# Mutations in a minibinder against RsmD

The target is the bacterial 16S rRNA (guanine(966)-N(2))-methyltransferase RsmD.

Target sequence: MVRITGGSFKGRRLKGPRGRSLRPTSDMVRKAIFDVLGPEGAKGRRVLDLFAGSGALGFEALSRGAQEVVFVEKDKGAVDLIKQNIQALDVQERTRVFNLEAKKAIRVLAEKGLSFDLILVDPPYREERSSGTILREIMDKGLLPPGGIVVFEHPAPRAPSPPEGLSPIGVKRYGDTAVSFFIREA

Starting binder: SPERRRARRKYREFLENPDPELMKTLEYFLSFFSPKDRKKVEKIIKEVMQKAVKEEMTHAEVWTELLKEFEKHIDPKHRILLIAVIIAIKILVG

Predicted complex (target, then binder):
Amino acid sequence: MVRITGGSFKGRRLKGPRGRSLRPTSDMVRKAIFDVLGPEGAKGRRVLDLFAGSGALGFEALSRGAQEVVFVEKDKGAVDLIKQNIQALDVQERTRVFNLEAKKAIRVLAEKGLSFDLILVDPPYREERSSGTILREIMDKGLLPPGGIVVFEHPAPRAPSPPEGLSPIGVKRYGDTAVSFFIREA
Amino acid sequence: SPERRRARRKYREFLENPDPELMKTLEYFLSFFSPKDRKKVEKIIKEVMQKAVKEEMTHAEVWTELLKEFEKHIDPKHRILLIAVIIAIKILVG
């Protein structure tokens, strides 16, 4: 069970993943992310939830006033959860869902001419080369305009190195998990 | 409120004994301003932190006040850098 921590849907419960192999961002960590981003962090912004899982991060952004959230998730079961939660919150007009792997989704979104003021990245525990290039793909494909922010959740000892054009703002640790914040300056 | 008291303690700590990692990050972003603009930004940060301690402001109120004062006094071409400064402060305080 995933609980929305702030905004217009505060206190609403969302369906979460059933299996124990999935580790959604805790309510505390999710609240802390958006506290760091500030009251204007999601408001009016286009948001990409790139490894959405149940969509907890993206739904939090919607609750805090995001103009639109695009959810990307490769697992069909997780996509079904996202769609169920979209219906439960009645936010069909502010959401889009892509059942795709993240790198392919980046290309598809770029071909559609889309960009995002806030990109939420919470890849699975794997430390594979394909997932390690996600920030580079985001920048190379133009998904993040100047002033755009990336929030990257990762294991505490494995902060990603940002590609050219993406400046680190800082890292916040929450036990064995950490969240890195980046901004595109130019 | 307990939230406001915890926040006040953090902002007091920032004023009196700031975290070296925060200062390193702030220095990086501040280095993109002219010396004149940098001094304005530093003054605004100090004044808002002092106000936050005095009035027991929440983290959300401090975030909003920093942005408001920056927009009022700093050339809008620097908005991206100023947002990065605010977020850096919030990461280490919150």

All structures and binding outcomes here are computed predictions, not laboratory measurements.

## Trial 1: Y28F+I87A

Introduced into the starting binder, our first reference, Y28F+I87A severely compromises predicted affinity. In the reference, Y28 on binder helix 2 grazes target S167 and E185, while I87 on helix 5 rests against target I169. The variant cannot be placed reliably, and the effect of removing a hydroxyl cannot be separated from that of shortening a hydrophobic side chain.

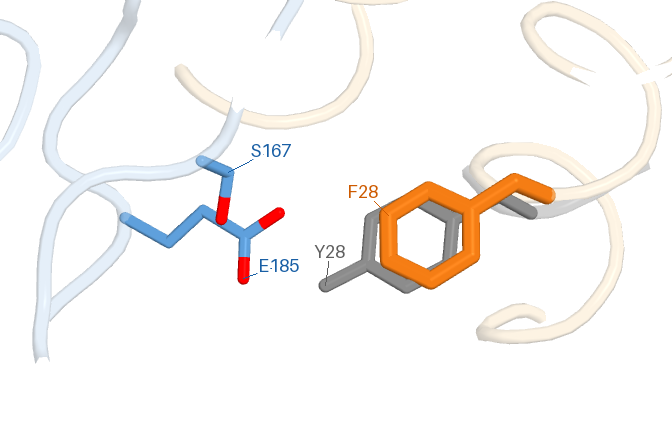
Y28F overlaid on the reference pose near target S167 and E185, with the old side chain gray, the new one orange and target residues blue. These views use one predicted model apiece and draw its polar contacts as dashes; the text goes by what most predictions agree on, which may be fewer bonds.

## Trial 2: A84L

Predicted binding by the A84L variant trails far behind the reference. Binder A84, on helix 5, sits against target I183. With leucine there is no dependable model of the complex, but a plausible inference is that the helix lies too close to the target to admit a much larger group.

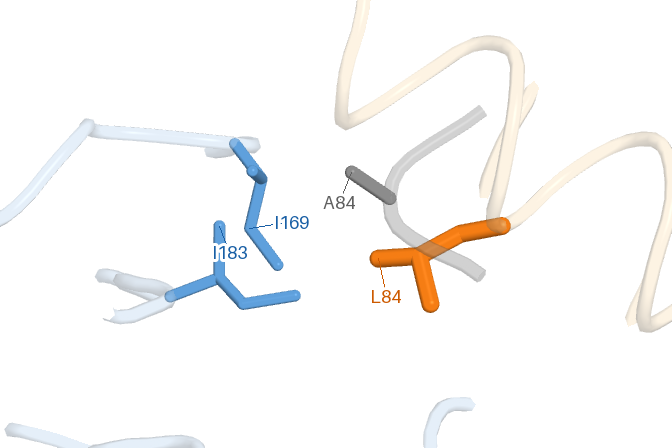
A84L with target I169 and I183.

## Trial 3: I87G

For the interaction with RsmD, I87G is computed to be strongly unfavorable. Glycine removes the side chain that meets target I169, and the binder's placement becomes uncertain. Lost hydrophobic packing is a likely cause, although glycine may also destabilize helix 5.

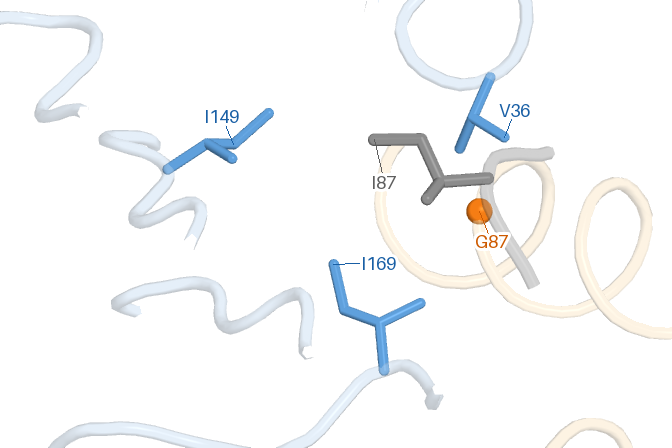
I87G overlaid on the reference pose, with target V36, I149 and I169.

## Trial 4: T25Y

T25Y is strongly favorable for predicted binding. On binder helix 2, threonine only brushes target I169, whereas tyrosine lies along P168, I169 and G170 of the target strand. The broad ring probably suits this patch because proline offers a nonpolar face and glycine leaves the backbone accessible. The gain comes despite lost packing of binder W63 against target E40 and binder I91 against target K172. This variant becomes the reference.

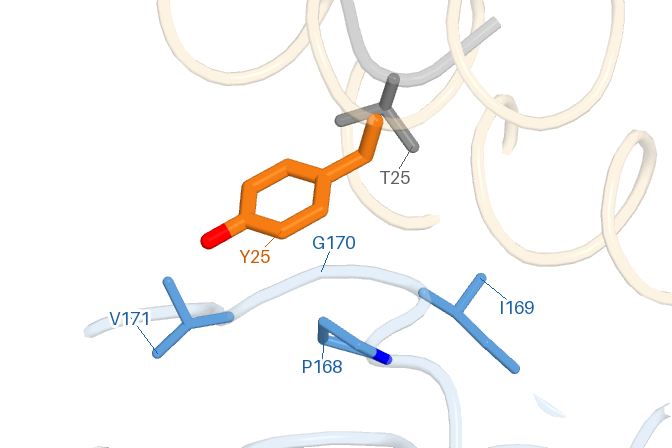
T25Y with target P168, I169, G170 and V171.

## Trial 5: F32K

Added to the reference, F32K improves predicted affinity. The phenylalanine on helix 2 hardly reaches target E185, while lysine forms a salt bridge with it. A flexible, charged residue plausibly suits this acidic neighbor better than a hydrophobic ring does. Elsewhere, binder F29 gains contact with E185, and binder W63 loses its hydrogen bond to the target L37 backbone. The reference now carries T25Y+F32K.

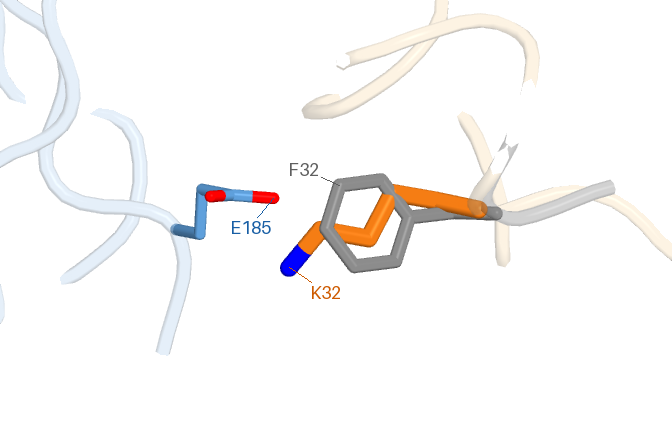
F32K with target E185.

## Trial 6: F29L

The F29L variant falls far short of the reference in modelled binding. From helix 2, F29 spans target S167, P168, I169, I183 and E185; leucine retains only I169. Binder W63 also loses its hydrogen bond to the target V36 backbone. Hydrophobicity alone seems insufficient here: bridging the neighboring strands appears to take the ring's reach.

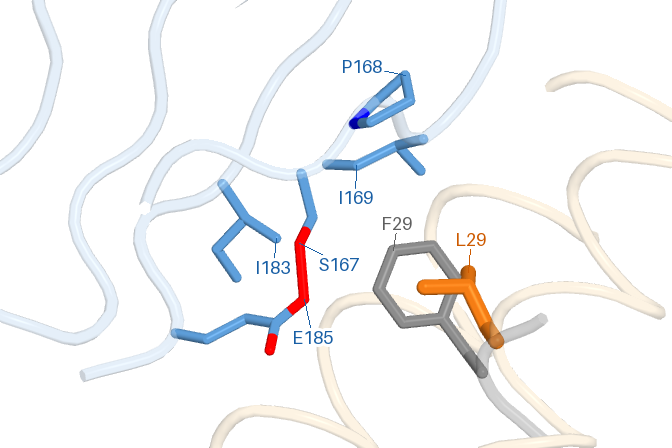
F29L with target S167, P168, I169, I183 and E185.

## Trial 7: T64D+I80L

Against this target, the prediction for T64D+I80L is highly unfavorable. On helix 4, T64 skims target P39, while aspartate finds no lasting partner. On helix 5, I80 fits against target P146, G147 and I183, while leucine keeps only G147. Binder W63 also loses its hydrogen bond to target V36 and its packing against L37. Either leucine's different branching or the new charge beside W63 could be responsible.

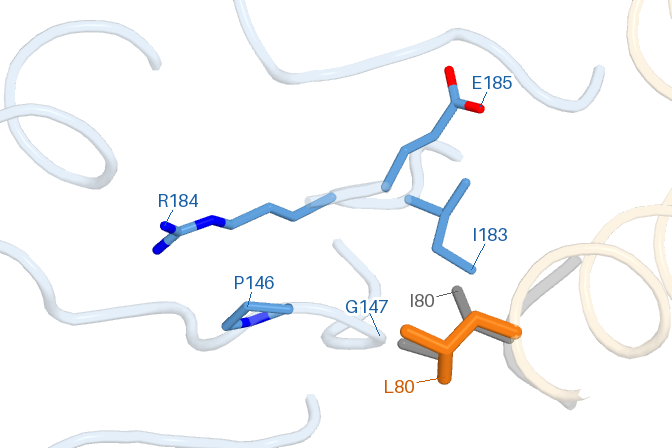
I80L with target P146, G147, I183, R184 and E185.

## Trial 8: Y25L

Y25L is very unfavorable for predicted binding. Leucine reaches target I169 but gives up tyrosine's contacts with P168 and G170. Binder F29, one helical turn away, also loses target S167, P168 and E185. This suggests that the tyrosine both covers the strand and helps seat its neighbor.

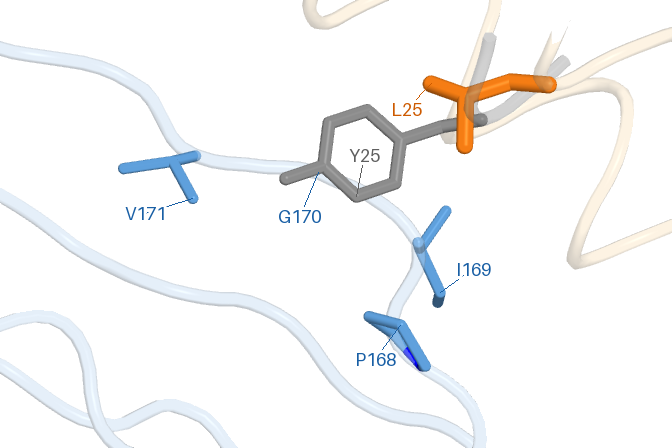
Y25L with target P168, I169, G170 and V171.

## Trial 9: I87L+I91Y

With I87L+I91Y in helix 5, expected affinity drops sharply. In the reference, both isoleucines contact target I169, and I91 also meets target V36, G170 and F181. The variant yields no trustworthy binding geometry. Tyrosine may be too bulky, or leucine the wrong shape, but the trial isolates neither.

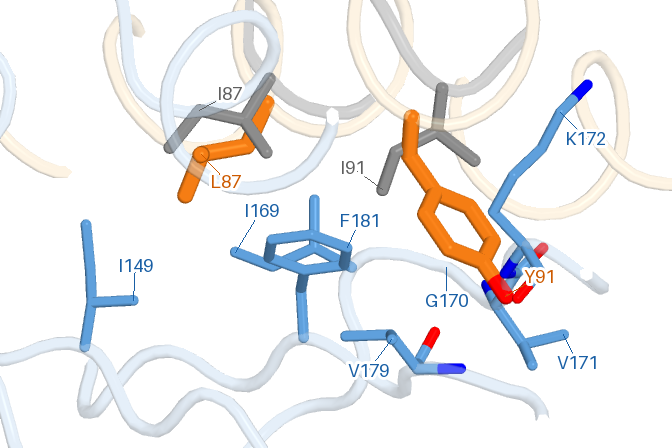
I87L+I91Y overlaid on the reference pose, with target residues including I149, I169, G170 and F181.

## Trial 10: K32G

Predicted binding by the K32G variant resembles that of the reference. Glycine gives up the salt bridge to target E185 and makes no persistent contact in its place. The bridge therefore seems dispensable, and the benefit of F32K may have come mainly from removing phenylalanine. The reference keeps K32.

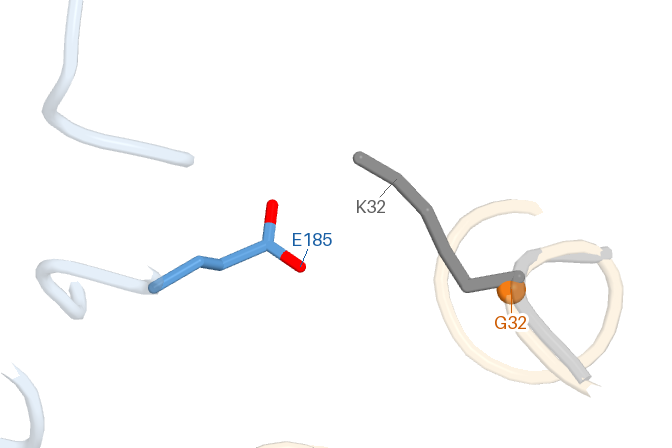
K32G with target E185.

## Trial 11: I87R

Toward RsmD, I87R is predicted to be strongly unfavorable. Arginine keeps the contact with target I169 and adds I149, but brings its positive charge close to target R45. Binder W63 also loses its hydrogen bond to target V36 and its packing against L37 and G38. Charge repulsion and this disturbance probably outweigh the added contacts.

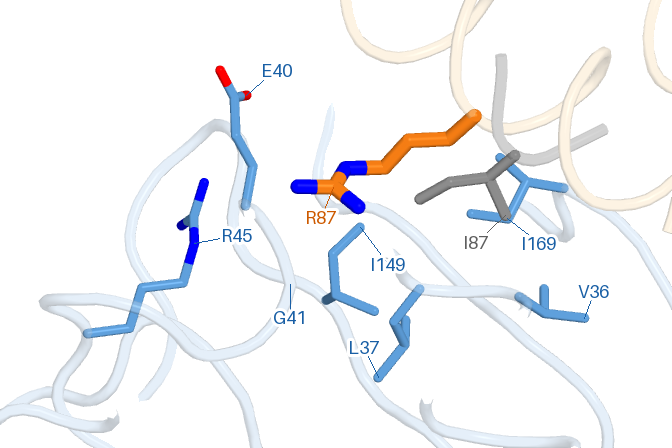
I87R with target residues including V36, L37, R45, I149 and I169.

## Trial 12: L92M+G94V

L92M+G94V is favorable for predicted binding. On helix 5, L92 has no stable target contact, and methionine only grazes target K172. At the binder's C terminus, G94 just brushes K172, whereas valine settles against A32, D35 and V36 of a target helix. Hydrogen bonds also form between binder W63 and the target L37 backbone, and between the binder I91 backbone and target K172. Valine's new packing is a plausible contributor, but neither mutation is tested alone. Both join the reference.

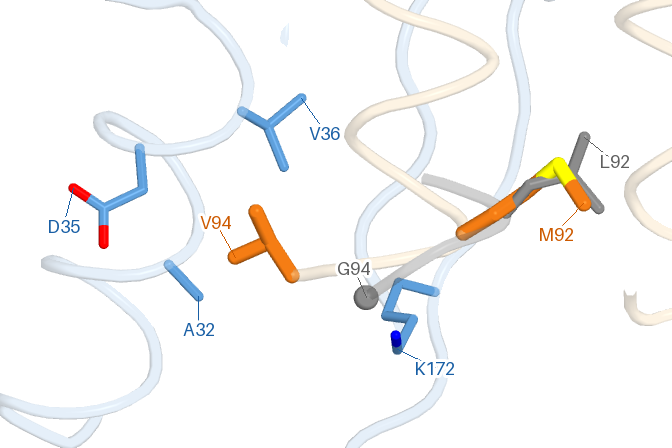
L92M+G94V with target A32, D35, V36 and K172.

## Trial 13: Y28F+F29L

Introduced into this reference, Y28F+F29L lowers predicted affinity. Binder Y28 now hydrogen-bonds to target E185, and phenylalanine, lacking the hydroxyl, loses that contact. Leucine at 29 trades packing across target S167, P168, I169 and I183 for a glancing touch on I169. Binder W63 also loses its hydrogen bonds to the target backbone. Because F29L is damaging alone, the value of the Y28 hydroxyl remains unresolved.

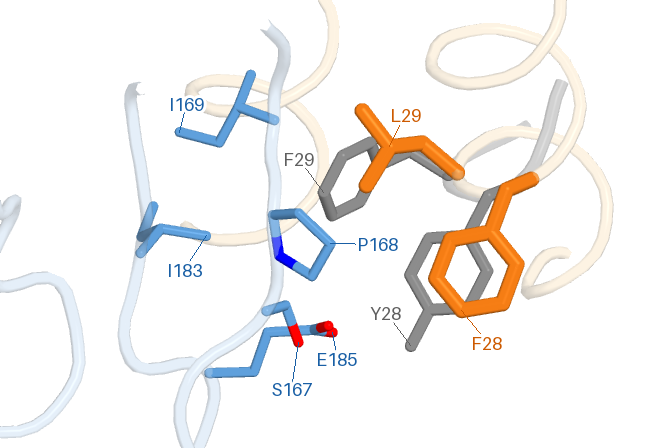
Y28F+F29L with target S167, P168, I169, I183 and E185.

## Trial 14: Y25I+I87Q

Computed binding by the Y25I+I87Q variant lags far behind the reference. Y25 covers target P168 through V171, while isoleucine reaches only I169, much as leucine did. At binder position 87, glutamine contacts target I149 instead of I169, and binder W63 again loses its hydrogen bonds to the target. The missing ring and the polar amide among nonpolar neighbors may both contribute.

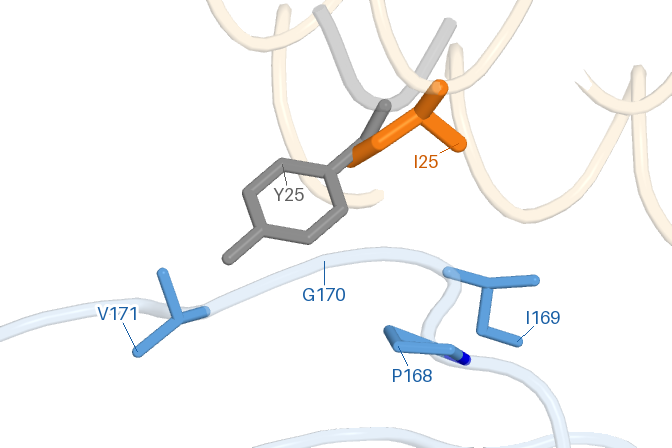
Y25I with target P168, I169, G170 and V171.

## Trial 15: K90M+I91H

On the predicted interaction with RsmD, K90M+I91H has essentially no effect. On helix 5, methionine lies against target V36, as lysine does. Histidine keeps isoleucine's contacts with target V36 and G170, but loses I169, F181 and the hydrogen bond to K172. Instead it touches target V171 and hydrogen-bonds to its backbone, which may compensate. The reference is unchanged.

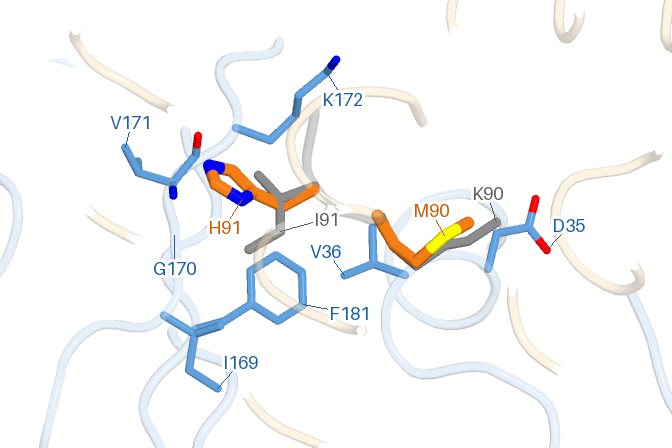
K90M+I91H with target residues including V36, I169, G170, V171, K172 and F181.

## The overall best design: T25Y+F32K+L92M+G94V

This design far surpasses the start in predicted binding, and its interface is modelled with confidence.

Final sequence: SPERRRARRKYREFLENPDPELMKYLEYFLSKFSPKDRKKVEKIIKEVMQKAVKEEMTHAEVWTELLKEFEKHIDPKHRILLIAVIIAIKIMVV

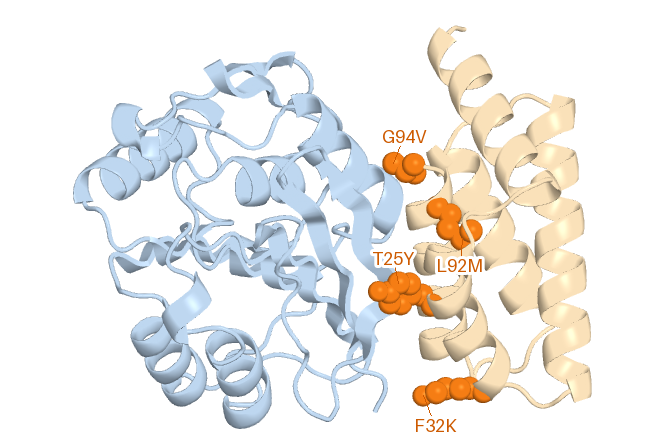
The final complex, with the target pale blue, the binder pale orange and the side chains that differ from the start as orange spheres.

## What RsmD wants from a binder

The predictions favor broad, closely fitted packing around target I169. Binder positions 25 and 29 do best with aromatic rings: tyrosine along target P168 to V171, and phenylalanine reaching across to target I183. Leucine is a poor substitute at either. Position 87 favors isoleucine. Glycine and arginine each fare badly there, as do the paired mutations containing alanine, leucine or glutamine.

Near target I183, the models favor alanine over bulky leucine at binder position 84 and, less certainly, isoleucine at 80. Binder W63, never itself mutated, engages target V36 to E40, and many poorer variants lose its hydrogen bond to V36. Binder M92 and V94 help as a pair, with valine extending the interface onto the target helix.

There is more freedom at binder position 32, where lysine and glycine do about equally well and phenylalanine is best avoided. Positions 90 and 91 accept either lysine with isoleucine or methionine with histidine, both of which preserve contact with target V36.